User: The target is a bacterial glycosyltransferase, or possibly one domain of it: MSETQPTHEPESPNDSDSPGPGPELSVVIPIYNEEKILESSVAELVAALEAAHIDFEIVLAENGSRDRTVAIAEELAQRHGGKLRWFSYPEPNYGGALREAIFRARGRFVVCEEIDLCDVDFHLRALALLRADEADLVVGSKAMAGAHDNRPLVRRTATKVYNKMLRVSLGFSGTDTHGLKALRRSTVAPVAARCIVDYDVFASELVIRAEREGLRVLEIPVEVEEKRAPSINLAKRVPRVLSNLGRLMVSIHLGKDVSELVPGRRKSS

The starting binder is a nanobody: QVQLQESGGGLVQAGGSLRLSCAASGNLSSLGAMGWYRQAPGKEREFVAAIGSRGRTGYADSVKGRFTISRDNAKNTVYLQMNSLKPEDTAVYYCASLIFGYWGQGTQVTVSS

Predicted structure:
Amino acid sequence: MSETQPTHEPESPNDSDSPGPGPELSVVIPIYNEEKILESSVAELVAALEAAHIDFEIVLAENGSRDRTVAIAEELAQRHGGKLRWFSYPEPNYGGALREAIFRARGRFVVCEEIDLCDVDFHLRALALLRADEADLVVGSKAMAGAHDNRPLVRRTATKVYNKMLRVSLGFSGTDTHGLKALRRSTVAPVAARCIVDYDVFASELVIRAEREGLRVLEIPVEVEEKRAPSINLAKRVPRVLSNLGRLMVSIHLGKDVSELVPGRRKSS
Amino acid sequence: QVQLQESGGGLVQAGGSLRLSCAASGNLSSLGAMGWYRQAPGKEREFVAAIGSRGRTGYADSVKGRFTISRDNAKNTVYLQMNSLKPEDTAVYYCASLIFGYWGQGTQVTVSS
């Protein structure tokens, strides 16, 4: 007999095995040095979600900010009374923070948002697809037919090159692995738990592993417009991206051979 | 490319019923999942109901049990049966292709008290 408490009441925190009742949607947003747009972007998002009558929470995944981002996040958490919370990931690591935010999410569905994007249309369509059980993971694709990609040409070209590398090396069948994602937490969070890379490649790994594991991955076209100039030099990221792709290729292509080994894989970060 | 045309809206008293139709100009089965949304004046569009390509459905909590979405691929038409209507259901109702982001022009539903 359990010593005291029935197990049907929610526990705090949501346990690691079976998250308790929560909102329908968790919006998870990695943030790093966003003092200039954080407050206005959150206000816009909250207003849109409330006007659409969505039962939501927002989880801000801070990862190493040195500006006023943390102070602003705390002010926003106080202002939004339990609908918004935040945590600090111990290092500047976009993919790690995003992965951790997916684990901390309480929603039946999770949307992985970028703080500098605003795409209410994606939220409306992706949630409806998840509610109708049409997919486990919905990806907003900037590269598919019907999409409208307003990013600078250099970034559009980089996306095309990166996607071609994924197709050639890993058998990726889609058109885009970055940007907005909406997922069913119960089926996709276990995939996120098996992901081995972070930083710039985690989002790609999540999509590729979900596809290869037979989950229903659906791409829909989205319009993308950056709210501000890029903050990261692409040339400085290339060595890390290539290293993580190499690790992913080894993990996926040798997974059958490695599954018989006793020691686990080494994580590069 | 594909046009969606809603019909069946109108004025109805509280407690009444309406059936909305959404005719697709092309092959409905090629559009995949379809949905109904509504927009009251001064508000964002909100989800009402969705139906997947396999016939699974999802509803907003505010309409569950009162509204039923269905599709007839042979007639290229999606339906929304709305029963036990309330004044809060007053809005322009839009049909949408969820995958492709096509939206109809909308049909007004007004529920009088």

Where does it sit?

Advisor: It is modelled against the target helix carrying Leu124, Arg125, Ala128 and Leu129, and the following loop with Asp133 and Glu134. It also reaches a strand at Leu218 and Ile220, and a patch from Ala51 to His53. Numbering is sequential along each chain, not an antibody scheme. All structures and binding effects here are computed, not measured.

User: What is the net effect of glycine in place of the nanobody's Phe100?

Advisor: A predicted net loss in binding. Phe100, in CDR3, only grazes the target's Arg125 and Pro221, yet with glycine no reliable pose emerges. A nonpolar side chain here may support the loop, which glycine would leave more flexible.

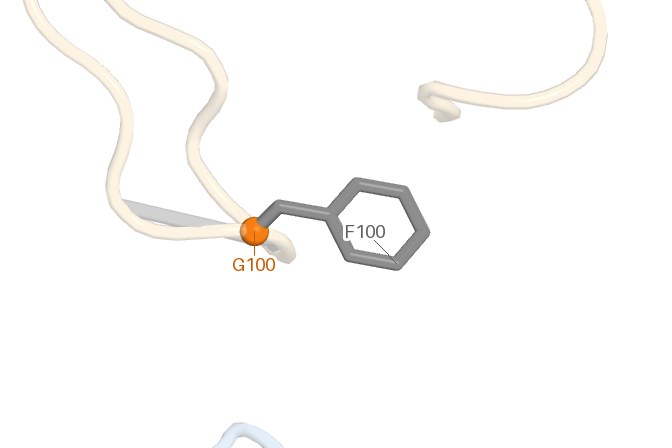
Glycine in place of Phe100, with no target residue near enough to draw; close-ups show old side chains in gray, new ones in orange and target residues in blue. Dashes in these pictures mark polar contacts in a single prediction; a bond that most other predictions lack is treated as absent in the text.

User: Is the mutant with alanine in place of Gly52 a stronger binder?

Advisor: No, it is predicted to be much weaker. Gly52, in CDR2, lightly touches the target's Ala132 and Glu134. Adding just a methyl group leaves the docking uncertain, which suggests either very little room or a backbone shape that favors glycine.

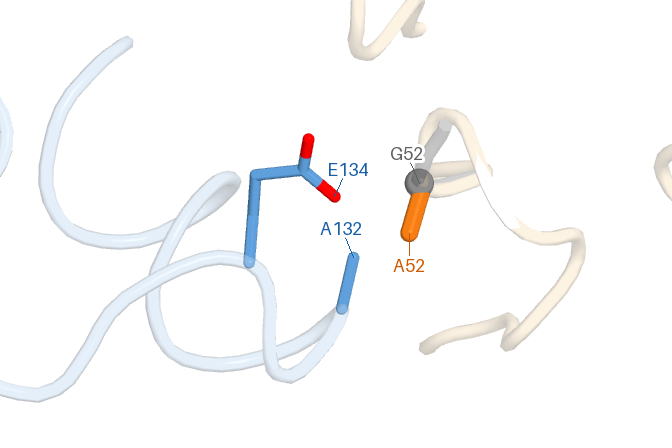
Alanine in place of Gly52, overlaid on the parent's pose, with target Ala132 and Glu134.

User: Does histidine in place of Gly52 give a stronger binder than the parent sequence?

Advisor: No, a far weaker one in the predictions, again without a dependable pose. Histidine can form hydrogen bonds, but its ring would have to fit beside the target's Ala132 and Glu134, where even alanine seems unwelcome.

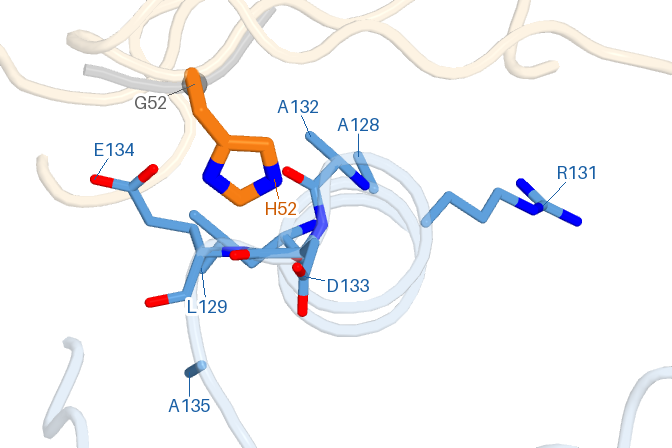
Histidine in place of Gly52, overlaid on the parent's pose, with target residues including Ala128, Ala132 and Glu134.

User: Does tyrosine in place of Leu98 reduce binding?

Advisor: Yes, it sharply reduces predicted binding. Leu98, in CDR3, nestles against Arg125, Ala128 and Leu129 on the target helix, and its backbone hydrogen-bonds to Arg125. The mutant cannot be placed with confidence. A long aromatic side chain with a polar tip probably fits this largely nonpolar spot poorly.

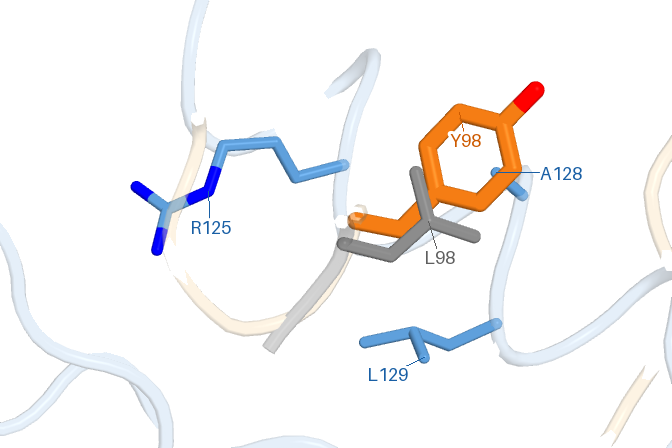
Tyrosine in place of Leu98, with target Arg125, Ala128 and Leu129.

User: What is the net effect of isoleucine in place of Leu98?

Advisor: A large computed loss, with no convincing pose. Isoleucine matches leucine in size and hydrophobicity but branches closer to the backbone. Shape therefore seems to matter: the earlier branch may spoil the fit to the helix or disturb the backbone bond to the target's Arg125.

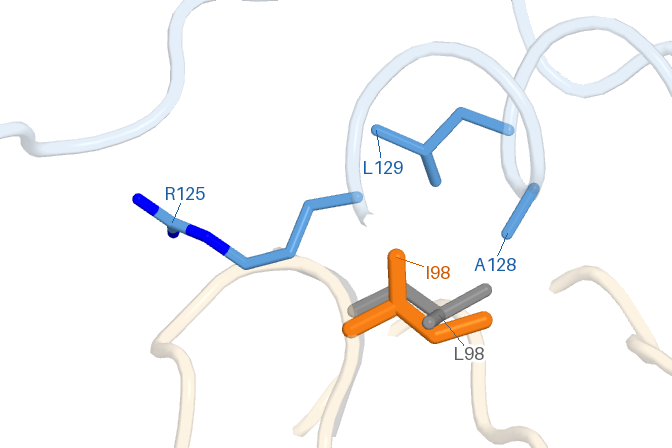
Isoleucine in place of Leu98, with target Arg125, Ala128 and Leu129.

User: Is the mutant with glutamine in place of Gly101 a stronger binder?

Advisor: No, it is expected to be much weaker. Gly101, in CDR3, just brushes the target's Arg125. Glutamine could in principle hydrogen-bond there, but no trustworthy arrangement appears. Its side chain may crowd the interface or alter the loop.

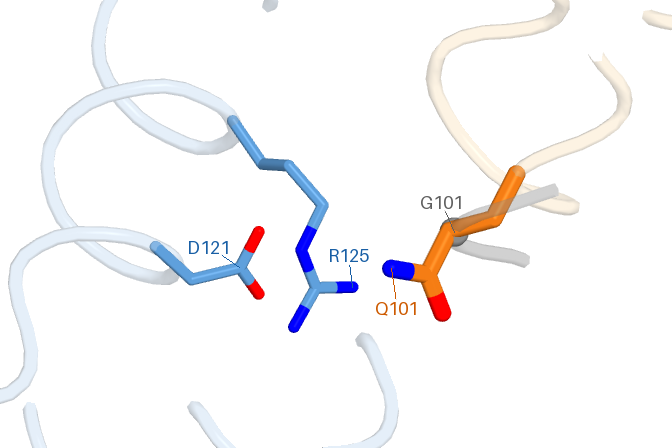
Glutamine in place of Gly101, with target Asp121 and Arg125.

User: Does serine in place of Gly101 bind more strongly than the parent sequence?

Advisor: No, far more weakly by prediction. Glycine's light touch on the target's Arg125 again gives way to an uncertain pose. Since serine is small, glutamine's length is unlikely to be the whole problem. The loop may need backbone angles that glycine adopts most easily.

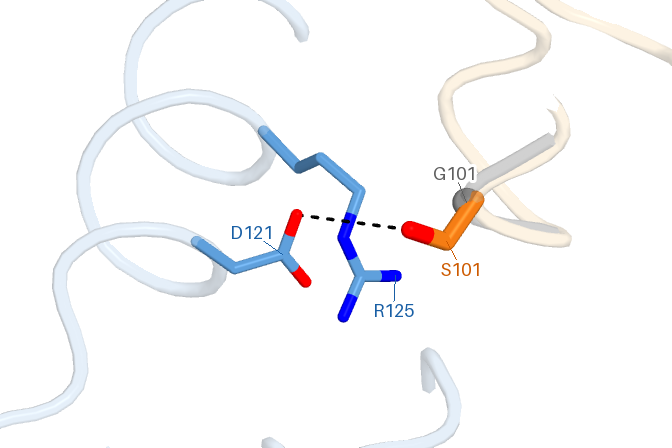
Serine in place of Gly101, with target Asp121 and Arg125.

User: Does tryptophan in place of Gly101 reduce binding?

Advisor: Yes, modelled binding drops greatly. Tryptophan can stack against arginine, but no reliable pose supports such a pairing with the target's Arg125. The result fits a position with little tolerance for a side chain.

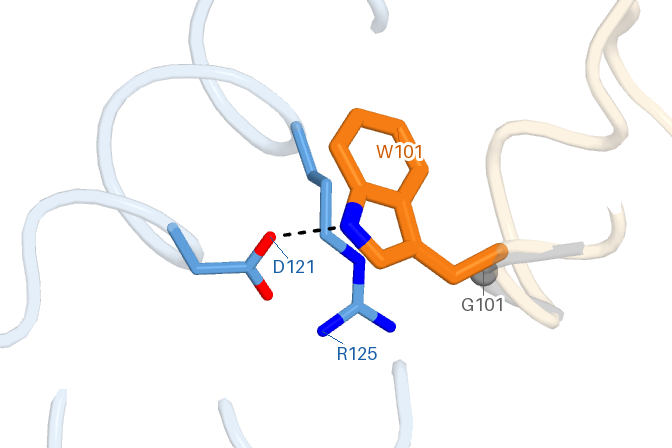
Tryptophan in place of Gly101, with target Asp121 and Arg125.

User: What is the net effect of valine in place of Ala33?

Advisor: A large predicted loss. Ala33, in CDR1, rests against the target's Glu134, whereas the valine mutant has no well-defined placement. Alanine's methyl may already fill the available space, so a branched side chain would push the surfaces apart.

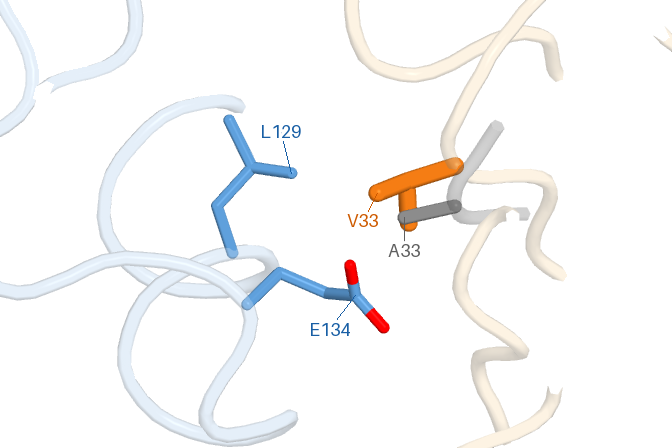
Valine in place of Ala33, with target Leu129 and Glu134.

User: Is the mutant with lysine in place of Ala33 a stronger binder?

Advisor: No, it is computed to be far weaker. A positive charge might seem a good partner for the target's Glu134, but alanine's close contact is exchanged for an unreliable pose. Together with valine, this suggests that size matters more here than charge pairing.

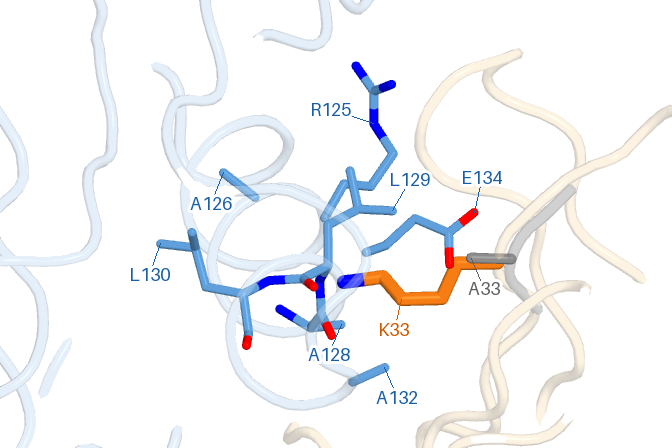
Lysine in place of Ala33, overlaid on the parent's pose, with target residues including Arg125, Leu129 and Glu134.

User: Does serine in place of Leu98 give a stronger binder than the parent sequence?

Advisor: No, a much weaker one is predicted, and its docking is uncertain. Short, polar serine probably cannot cover the target's Ala128, Leu129 and the stem of Arg125 as leucine does. Larger, smaller and differently branched replacements all fare badly, pointing to a close match with leucine's shape.

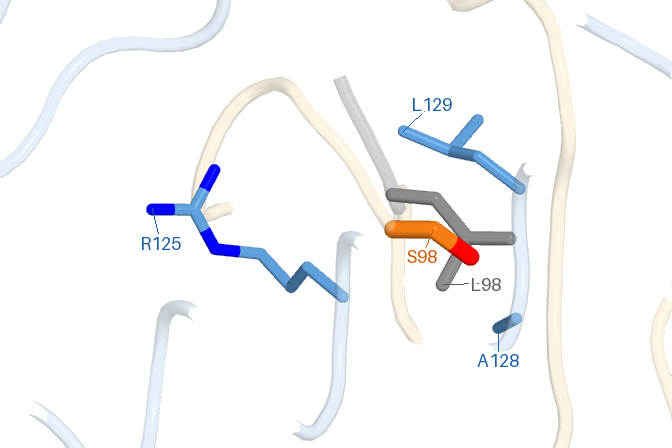
Serine in place of Leu98, overlaid on the parent's pose, with target Arg125, Ala128 and Leu129.

User: Does alanine in place of Ser53 reduce binding?

Advisor: No, predicted binding holds about level. Ser53, in CDR2, hydrogen-bonds to the target's Glu134 through both backbone and side chain. Alanine keeps only a faint contact, while the nanobody's Ile99 gains packing against the target's Leu129. That may compensate, or the bonds may be worth little because water competes for them. With no clear gain, the parent sequence keeps serine.

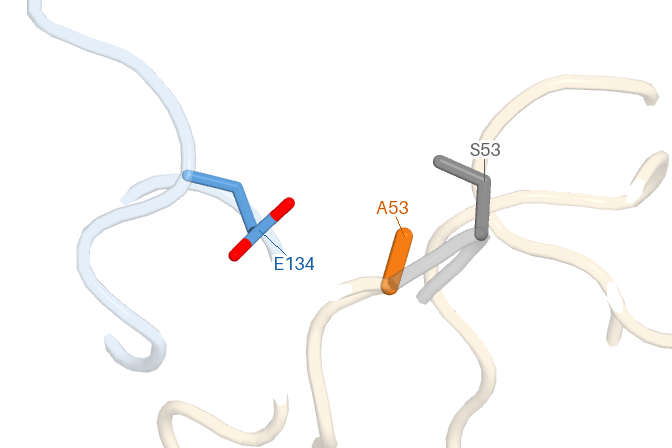
Alanine in place of Ser53, with target Glu134.

User: What is the net effect of tyrosine in place of Phe100?

Advisor: A net loss in modelled binding. Tyrosine adds only a hydroxyl to a ring that skims the target's Arg125 and Pro221, yet the pose becomes doubtful. Those slight contacts do not explain it, though the added length or polarity may be unwelcome.

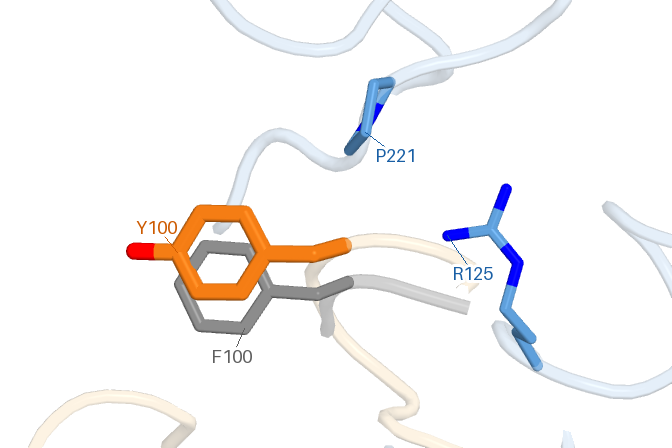
Tyrosine in place of Phe100, with target Arg125 and Pro221.

User: Is the mutant with aspartate in place of Arg54 a stronger binder?

Advisor: No, it is predicted to be weaker. Arg54, in CDR2, hydrogen-bonds to the backbone of the target's Asp133, although it also lies near the like-charged Arg216. Aspartate removes that repulsion but makes no lasting target contact. It probably lacks the reach, and it brings negative charge toward the target's acidic Asp133 and Glu134.

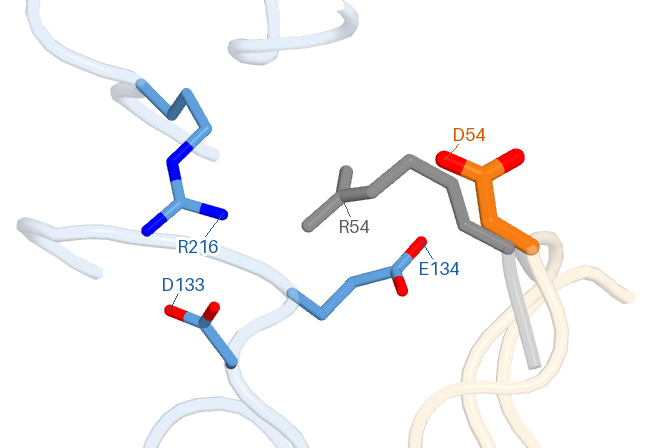
Aspartate in place of Arg54, with target Asp133, Glu134 and Arg216.

User: Does leucine in place of Gly101 bind more strongly than the parent sequence?

Advisor: No, it is expected to bind far more weakly, with no secure pose beside the target's Arg125. An aliphatic side chain does no better than polar or aromatic ones, so the likely requirement is glycine's small size or backbone freedom.

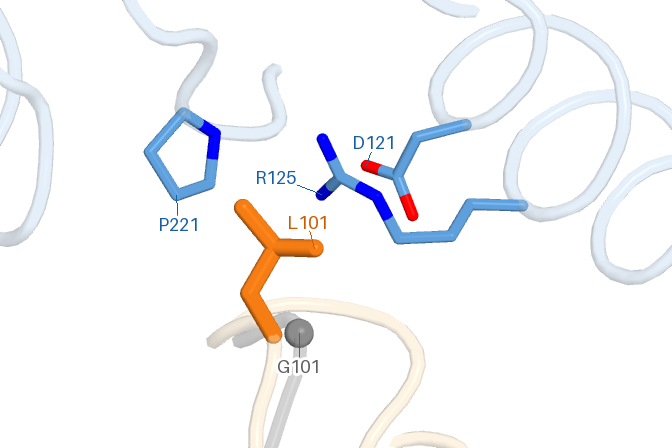
Leucine in place of Gly101, with target Asp121, Arg125 and Pro221.

User: Does aspartate in place of Gly55 reduce binding?

Advisor: No, it increases predicted binding. Neither glycine nor aspartate at this CDR2 position touches the target consistently, so direct contacts do not explain the gain. Aspartate suits many turns and might steady the loop between the nanobody's Arg54 and Arg56. This mutant becomes the parent sequence.

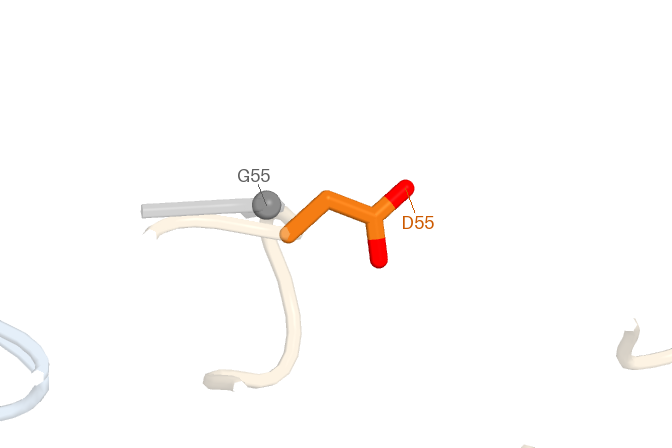
Aspartate in place of Gly55, with no target residue near enough to draw.

User: What is the net effect of isoleucine in place of Phe100?

Advisor: A predicted net gain over the parent sequence carrying Asp55, and the replacement is kept. Isoleucine grazes the target's Arg125 and Pro221 just as phenylalanine does, so no new contact accounts for it. Given the losses with glycine and tyrosine, a compact, wholly nonpolar side chain may best support CDR3, though those two mutants lack Asp55.

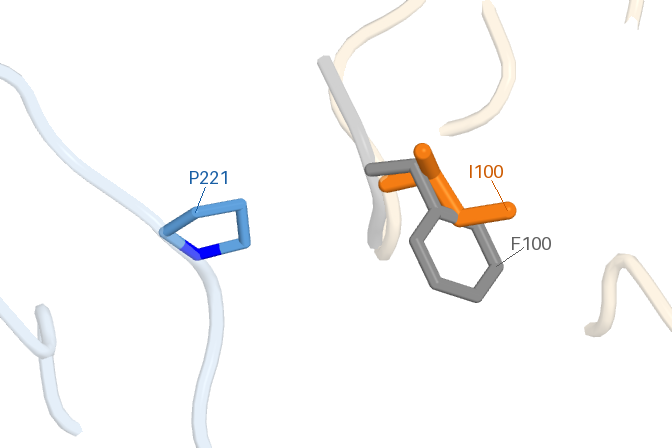
Isoleucine in place of Phe100, with target Pro221.

User: Which design is best overall?

Advisor: The one with aspartate in place of Gly55 and isoleucine in place of Phe100: QVQLQESGGGLVQAGGSLRLSCAASGNLSSLGAMGWYRQAPGKEREFVAAIGSRDRTGYADSVKGRFTISRDNAKNTVYLQMNSLKPEDTAVYYCASLIIGYWGQGTQVTVSS

It is predicted to bind far better than the starting nanobody, with moderate confidence in the interface. The original contacts persist. In addition, its Arg54 forms a salt bridge with the target's Asp133, and its Glu46 hydrogen-bonds to the target's His53. Neither addition can be assigned to one replacement.

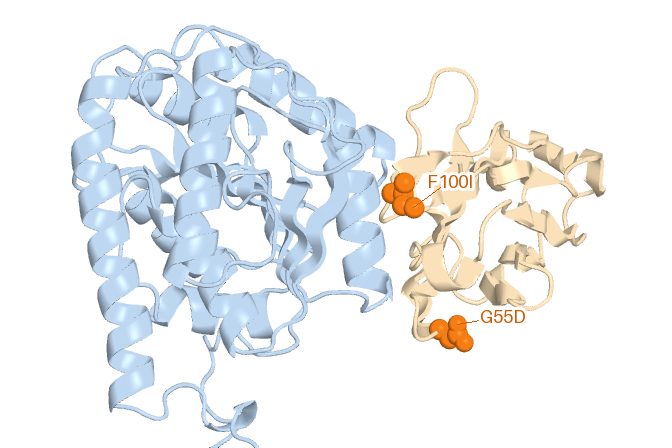
The whole final complex, with the target pale blue, the nanobody pale orange and the changed side chains, Asp55 and Ile100, as orange spheres.

User: What does this target want from a binder?

Advisor: The predictions favor close nonpolar packing on its helix. Leucine at nanobody position 98 fits against the target's Arg125, Ala128 and Leu129, while the neighboring Ile99 reaches the target's Leu218 and Ile220, and both backbones bond to Arg125. The framework's Tyr37 and Phe47 cover more of the helix, and its Glu44 and Glu46 meet the patch around the target's Ala52, although these four and Ile99 are untested by replacement.

At the target's acidic loop, the predictions favor long, positive side chains, with the nanobody's Arg54 and Arg56 pairing with Asp133. Nanobody position 53 accepts serine or alanine. Aspartate at 55 and isoleucine at 100 help despite little or no direct contact.

The changes to avoid, according to the predictions, are adding side chains at the nanobody's Gly52 or Gly101, enlarging Ala33, altering the shape of Leu98, reversing the charge of Arg54, and putting glycine or tyrosine at position 100.